# Redesigning a nanobody against a Neisseria musculi thioesterase-like protein

The target is a thioesterase-like superfamily protein from Neisseria musculi.

Target sequence: MTRIPIRNYHLDGYGHVNNARYLEFFEEARWNFFGQHRLLPLPEGIILVVARIDIRYLSAAREGQTLAVDTRVRAASERRVMLEQTARCAENGRAAAQAAVTLASVCAESGAAADLPFEFAALLSRQLYRQPAAQACADNKTI

Starting nanobody, numbered sequentially: DVQLQASGGGSVQAGGSLRLSCVASQNISDIEVAGWYRQVPGSQRERVALIADLLRMYAGSVEGRFTISRDNAKNSIYLQMNNLKPEDSAVYYCRANSSSQYWGQGTQVTVSS

Structure prediction before any mutation:
Amino acid sequence: MTRIPIRNYHLDGYGHVNNARYLEFFEEARWNFFGQHRLLPLPEGIILVVARIDIRYLSAAREGQTLAVDTRVRAASERRVMLEQTARCAENGRAAAQAAVTLASVCAESGAAADLPFEFAALLSRQLYRQPAAQACADNKTI
Amino acid sequence: DVQLQASGGGSVQAGGSLRLSCVASQNISDIEVAGWYRQVPGSQRERVALIADLLRMYAGSVEGRFTISRDNAKNSIYLQMNNLKPEDSAVYYCRANSSSQYWGQGTQVTVSS
């Protein structure tokens, strides 16, 4: 969980957090998430780079509010890590933005695609997030 | 260190199926990550599939055709290989745990056209 106090320099001309600021907030949250879980650095000269971000803007955030940014691992493949990130207003619990982030595993020297290291997959699996609604429905007897 | 024994290889025609098994010498529930690798003589081993908890990872050349799984009750890790191609011919090895360097013996898979 990364907490970001909203300041006036975050705002656009309408008094709302500028849409581009969310990309910066999500990046800070990813660094904190990987640091907290000791997921970096990757061995063998491999780095993770952002290949794609799909972002949805859900509600406005304003000066004086605090965004709580949550980062979760949704999936991984041979050379990709899929994250879900949600920025919520801490004061009212409303989601301000949500992003699906694709990270690509590459060799830092060559830039070529590289397999996720074996040991990294073990660490990453500890952070795996299932879709709670699908899991909850599987166990729920209500019709 | 966990010792693993791979088996289930053999000869099969292209389009056929095989199921490889990897039996652990210790309780497999202590294994956080396991994988299948393959090697053609003169080449380096390549990773084919990896399982870590709910994560399943596959090489692009086998995705959709191979399935990795584990069965804690049988202390085993499996590789189901469907729609086999001559290019899948190799010695297959299994590996466990992030710090393990023990490969165990491999099992030969031969796919004829």

All structures and binding effects here are computed rather than measured, so they could be mistaken.

## M57I

Is M57I, in the binder's CDR2, predicted to be beneficial, detrimental or neutral?

Result: Strongly beneficial. The starting design has no reliable placement on the target, whereas this variant settles with I57 against target residues A76, S77 and E78. Isoleucine is stiffer than methionine and branches near the backbone, which may suit this strand end. The variant becomes the parent, the design that further changes build on.

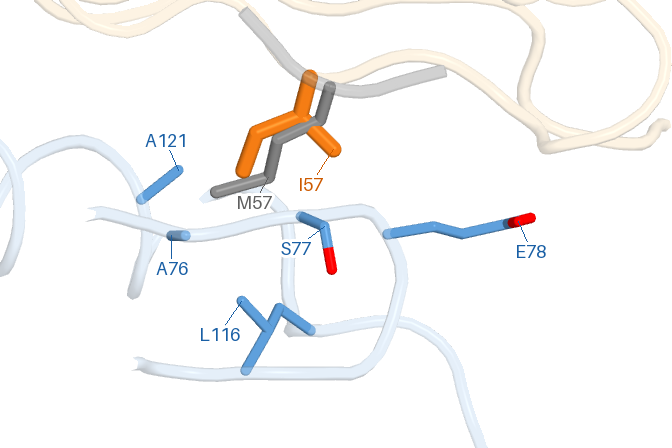
M57I near target A76, S77 and E78, with the old side chain gray, the new one orange and target residues blue. The close-ups each come from a single predicted structure, whose polar contacts are dashed; a bond that most other predictions lack is treated as absent in the text.

## A52D and Y58F

What is the expected affinity change with A52D and Y58F, both in CDR2?

Result: A large decrease. In the parent, A52 rests on target A121 and Y58 grazes target E78, but the variant has no dependable pose. A charged aspartate may fit poorly against a small nonpolar side chain, though Y58F could also contribute. The parent stays.

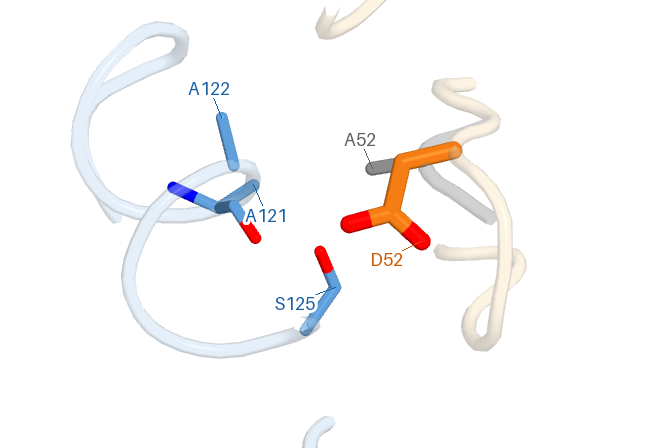
A52D overlaid on the parent's pose, beside target A121, A122 and S125.

## E32I, I57M and R95Y

How does a variant with E32I, I57M and R95Y compare with the parent in predicted affinity?

Result: It falls far short and is dropped. The changes remove the charges behind two salt bridges, binder E32 to target R126 and binder R95 to target E119. They also restore methionine at 57, which alone might explain why no clear pose emerges.

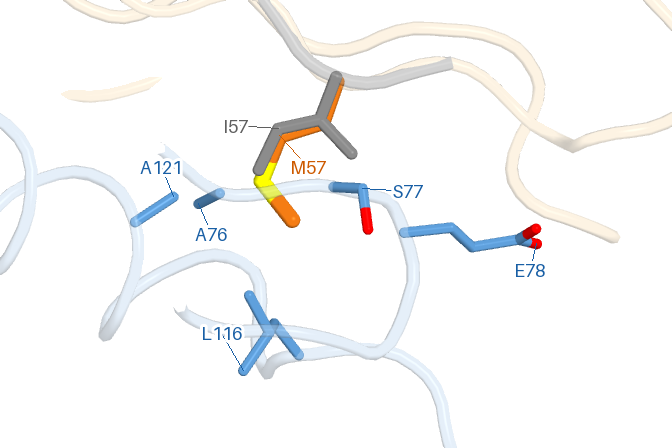
I57M overlaid on the parent's pose, near target A76, S77 and E78.

## V33A and N97L

Do the predictions call V33A in CDR1 with N97L in CDR3 helpful, harmful or neutral?

Result: Helpful, and both carry forward. Binder A33 lies against target F118 and A122, as valine did. Binder L97 keeps contact with F118 and trades asparagine's hydrogen bond to target E119 for packing. Leucine plausibly suits the aromatic ring better, though neither change is tested alone.

Elsewhere in the binder, Q101 gains a hydrogen bond to E119, R95 loses its salt bridge to it, and Y37 leaves F118.

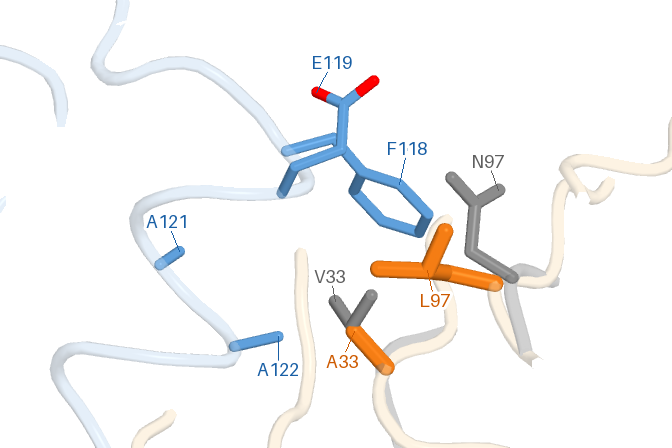
N97L and V33A with target F118, E119 and A122.

## R56I, S99G and Q101N

Which way is affinity expected to move with R56I, S99G and Q101N?

Result: Up, making this the new parent. Binder I56 brushes target A76, where arginine had no lasting contact, and position 99 still has no steady partner. The shorter N101 keeps the hydrogen bond to target E119 but no longer packs against it, and binder R95 regains its salt bridge there. That restored charge pair may explain the gain, which cannot be assigned to one change.

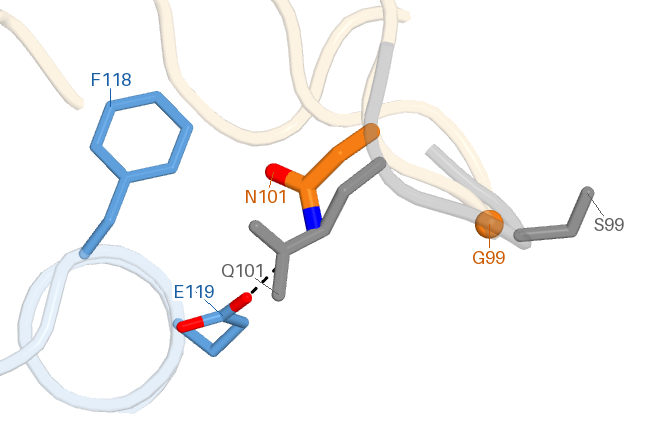
Q101N and S99G with target F118 and E119.

## A34M, D53G and L54D

How does modelled binding with A34M, D53G and L54D measure up to the parent's?

Result: The variant outperforms the parent and replaces it. Binder D54 lies against target R130, as leucine did, and its negative charge adds a salt bridge. This is the most visible explanation, although the other changes may help. Binder positions 34 and 53 still only skim target F118 and S125, respectively.

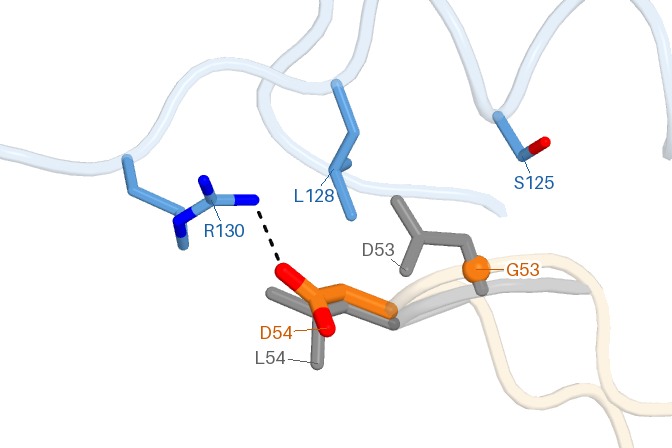
L54D and D53G with target S125, L128 and R130.

## L97H

Is the predicted effect of L97H favorable, unfavorable or neutral?

Result: Unfavorable, so leucine stays. Histidine also sits against target F118 and E119, and binder Y37 even regains contact with F118, so the contacts do not explain the loss. Perhaps a polar ring complements this spot less well than leucine does.

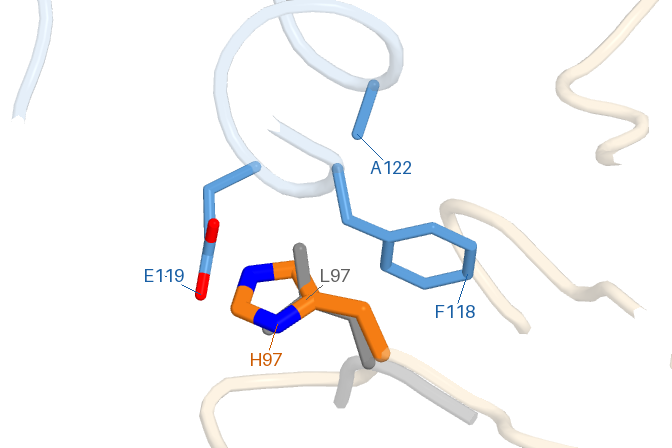
L97H beside target F118, E119 and A122.

## L55N and L97I

What is expected to happen to affinity with L55N and L97I?

Result: It drops sharply, and neither change is kept. The parent's L55 nestles against target A76, A121 and S125, while L97 meets target F118 and E119. The variant cannot be placed with confidence. Asparagine may be too polar for the two alanines, and isoleucine's different branching may disturb the fit at 97.

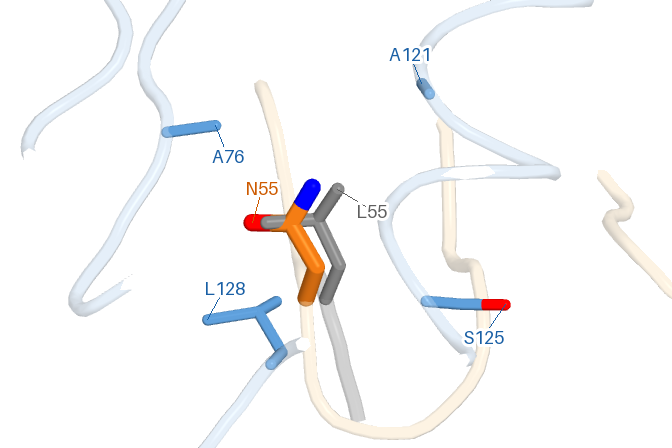
L55N with target A76, A121 and S125.

## M34L, L50S and L55V

Where do M34L, L50S and L55V leave predicted affinity relative to the parent?

Result: Far below it, so the parent stands. Binder S50 keeps target F118 but loses A121. Binder V55 keeps target S125 and picks up L128, but gives up A76 and A121. Position 34 still grazes F118, and binder R47 gains a hydrogen bond to the backbone of target E78. The two smaller side chains may leave A121 poorly covered.

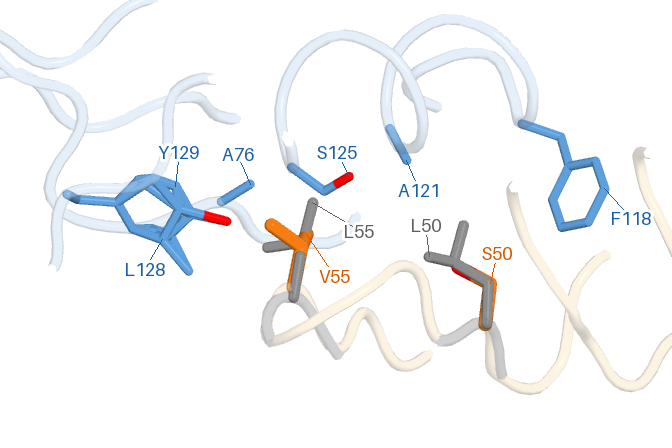
L55V and L50S with target A76, F118, A121, S125 and L128.

## D54E, I57Y and L97I

Are D54E, I57Y and L97I together predicted to be beneficial, detrimental or neutral?

Result: Strongly detrimental, and they are discarded. No reliable pose remains. Tyrosine may be too bulky where I57 meets target A76, S77 and E78. Glutamate keeps the charge that pairs with target R130 but lengthens its reach, and I97 reshapes a partner of target F118. Any of these could matter.

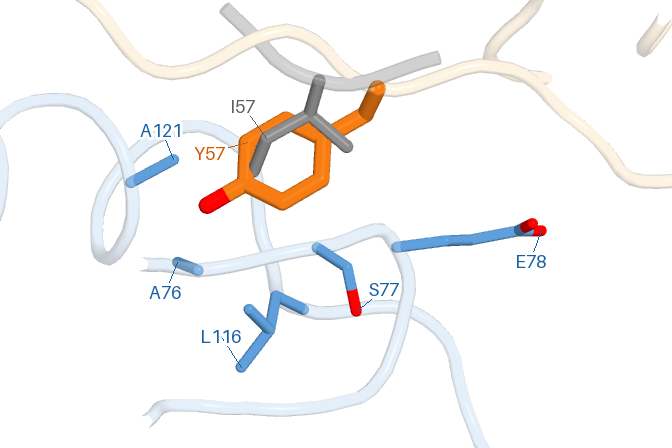
I57Y with target A76, S77 and E78.

## L55E and I57L

What affinity shift is expected from L55E and I57L?

Result: A steep decrease, leaving the parent in place. Both binder positions normally touch target A76, and the variant finds no convincing pose. Glutamate would bring charge to a largely nonpolar patch, while leucine may not reproduce isoleucine's fit.

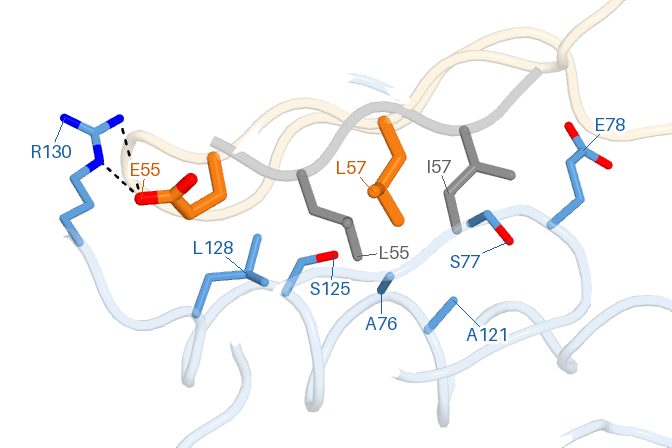
L55E and I57L with target A76, S77, E78, A121 and S125.

## A52Y, D54F and L55Q

How does the A52Y, D54F and L55Q variant fare against the parent in computed affinity?

Result: It trails badly and is set aside. Its placement on the target is uncertain. The parent's A52 lightly touches target A121, A122 and S125, so tyrosine may crowd that helix. Binder F54 cannot form the salt bridge to target R130, and Q55 makes a packing residue polar.

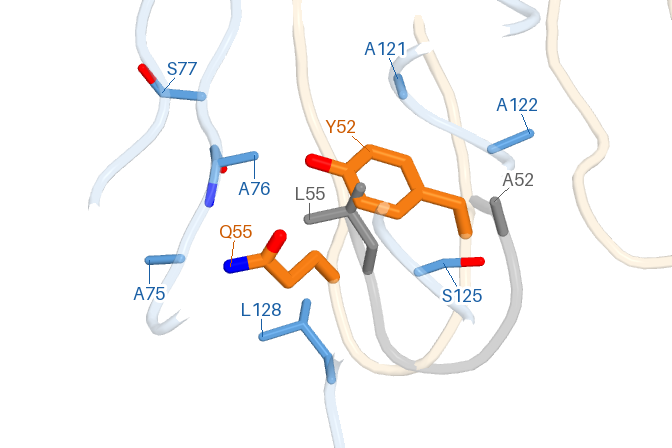
A52Y and L55Q with target A76, A121, A122 and S125.

## M34Q, G35V and I57L

Are M34Q, G35V and I57L predicted to help, hurt or do nothing?

Result: They hurt greatly and are not kept. Binder L57 holds only target S77, losing A76 and E78, and binder N101 loses its hydrogen bond to target E119. These losses seem to outweigh closer contact between binder V35 and target F118, and new packing between binder R47 and target D115. Position 34 still just skims F118.

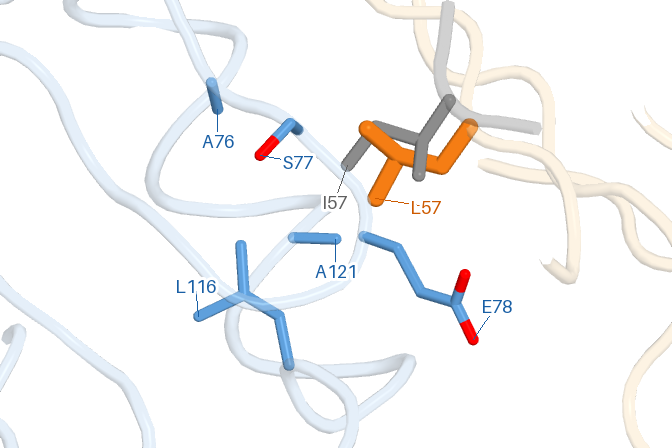
I57L beside target A76, S77 and E78.

## M34I, A52D and R95L

What is the expected effect on affinity of M34I, A52D and R95L?

Result: A large decrease, so the parent remains. Aspartate at 52 again accompanies the loss of a clear pose, again alongside other changes. Binder L95 cannot replace arginine's salt bridge to target E119, while I34 alters a marginal contact with target F118.

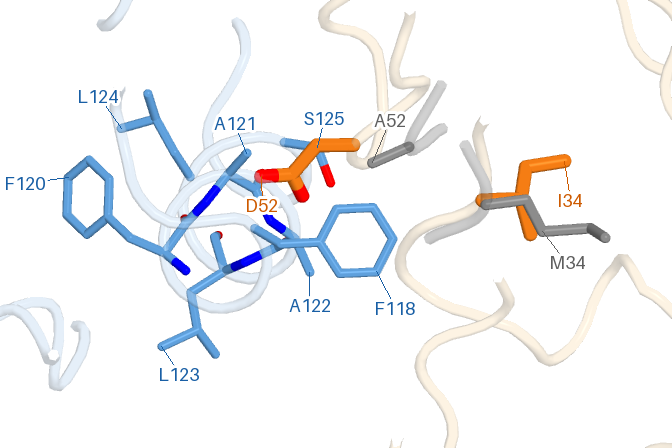
A52D and M34I overlaid on the parent's pose, with target F118, A121, A122 and S125.

## G35P, G53A and L55V

How does predicted binding with G35P, G53A and L55V compare with the parent's?

Result: It is far weaker, and the variant is dropped. There is no trustworthy pose. The parent's G35 and G53 only brush target F118 and S125, respectively, but replacing glycine, especially with proline, can strain a backbone. Valine also shortens the binder side chain that reaches target A76 and A121.

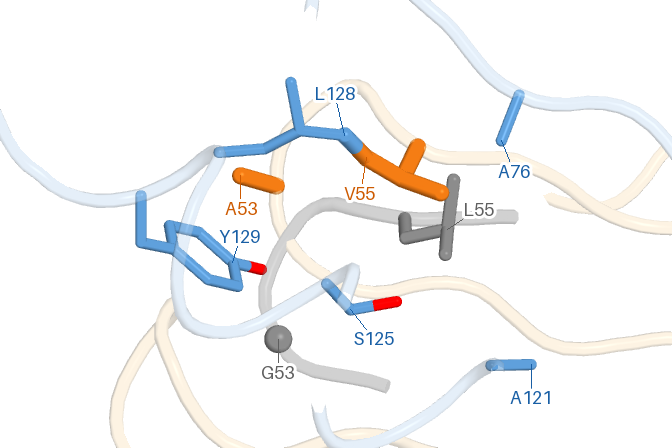
L55V and G53A with target A76, A121 and S125.

## The best design

The best design carries V33A, A34M, D53G, L54D, R56I, M57I, N97L, S99G and Q101N. It is predicted to bind far better than the starting nanobody, with a confidently modelled interface.

Final sequence: DVQLQASGGGSVQAGGSLRLSCVASQNISDIEAMGWYRQVPGSQRERVALIAGDLIIYAGSVEGRFTISRDNAKNSIYLQMNNLKPEDSAVYYCRALSGSNYWGQGTQVTVSS

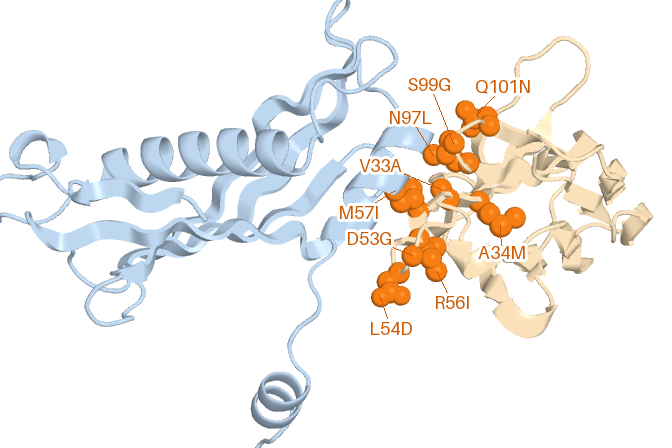
The final complex, with the target pale blue, the binder pale orange and side chains that differ from the start as orange spheres.

## What this target wants from a binder

The predictions favor nonpolar coverage of the target helix around F118, A121 and A122, and of the nearby strand at A76 and S77. Binder A33, L50, L55, I57 and L97 supply it. The clearest evidence comes from single changes: isoleucine beats methionine at 57, and leucine beats histidine at 97.

Around that core, the favored design matches charges, pairing binder E32 with target R126, binder D54 with target R130, and binder R95 with target E119. Hydrogen bonds link binder N101 to target E119, binder R47 to the backbone of target L116, and the backbone of binder G60 to target E78.

The predictions disfavor variants with smaller or polar residues at binder positions 50 and 55, charge or bulk at 52, leucine or tyrosine at 57, or no charge at 32, 54 or 95. These warnings come from combined changes, so each is tentative. Shape appears to matter alongside hydrophobicity, since even swaps between leucine and isoleucine occur only in variants predicted to bind much worse.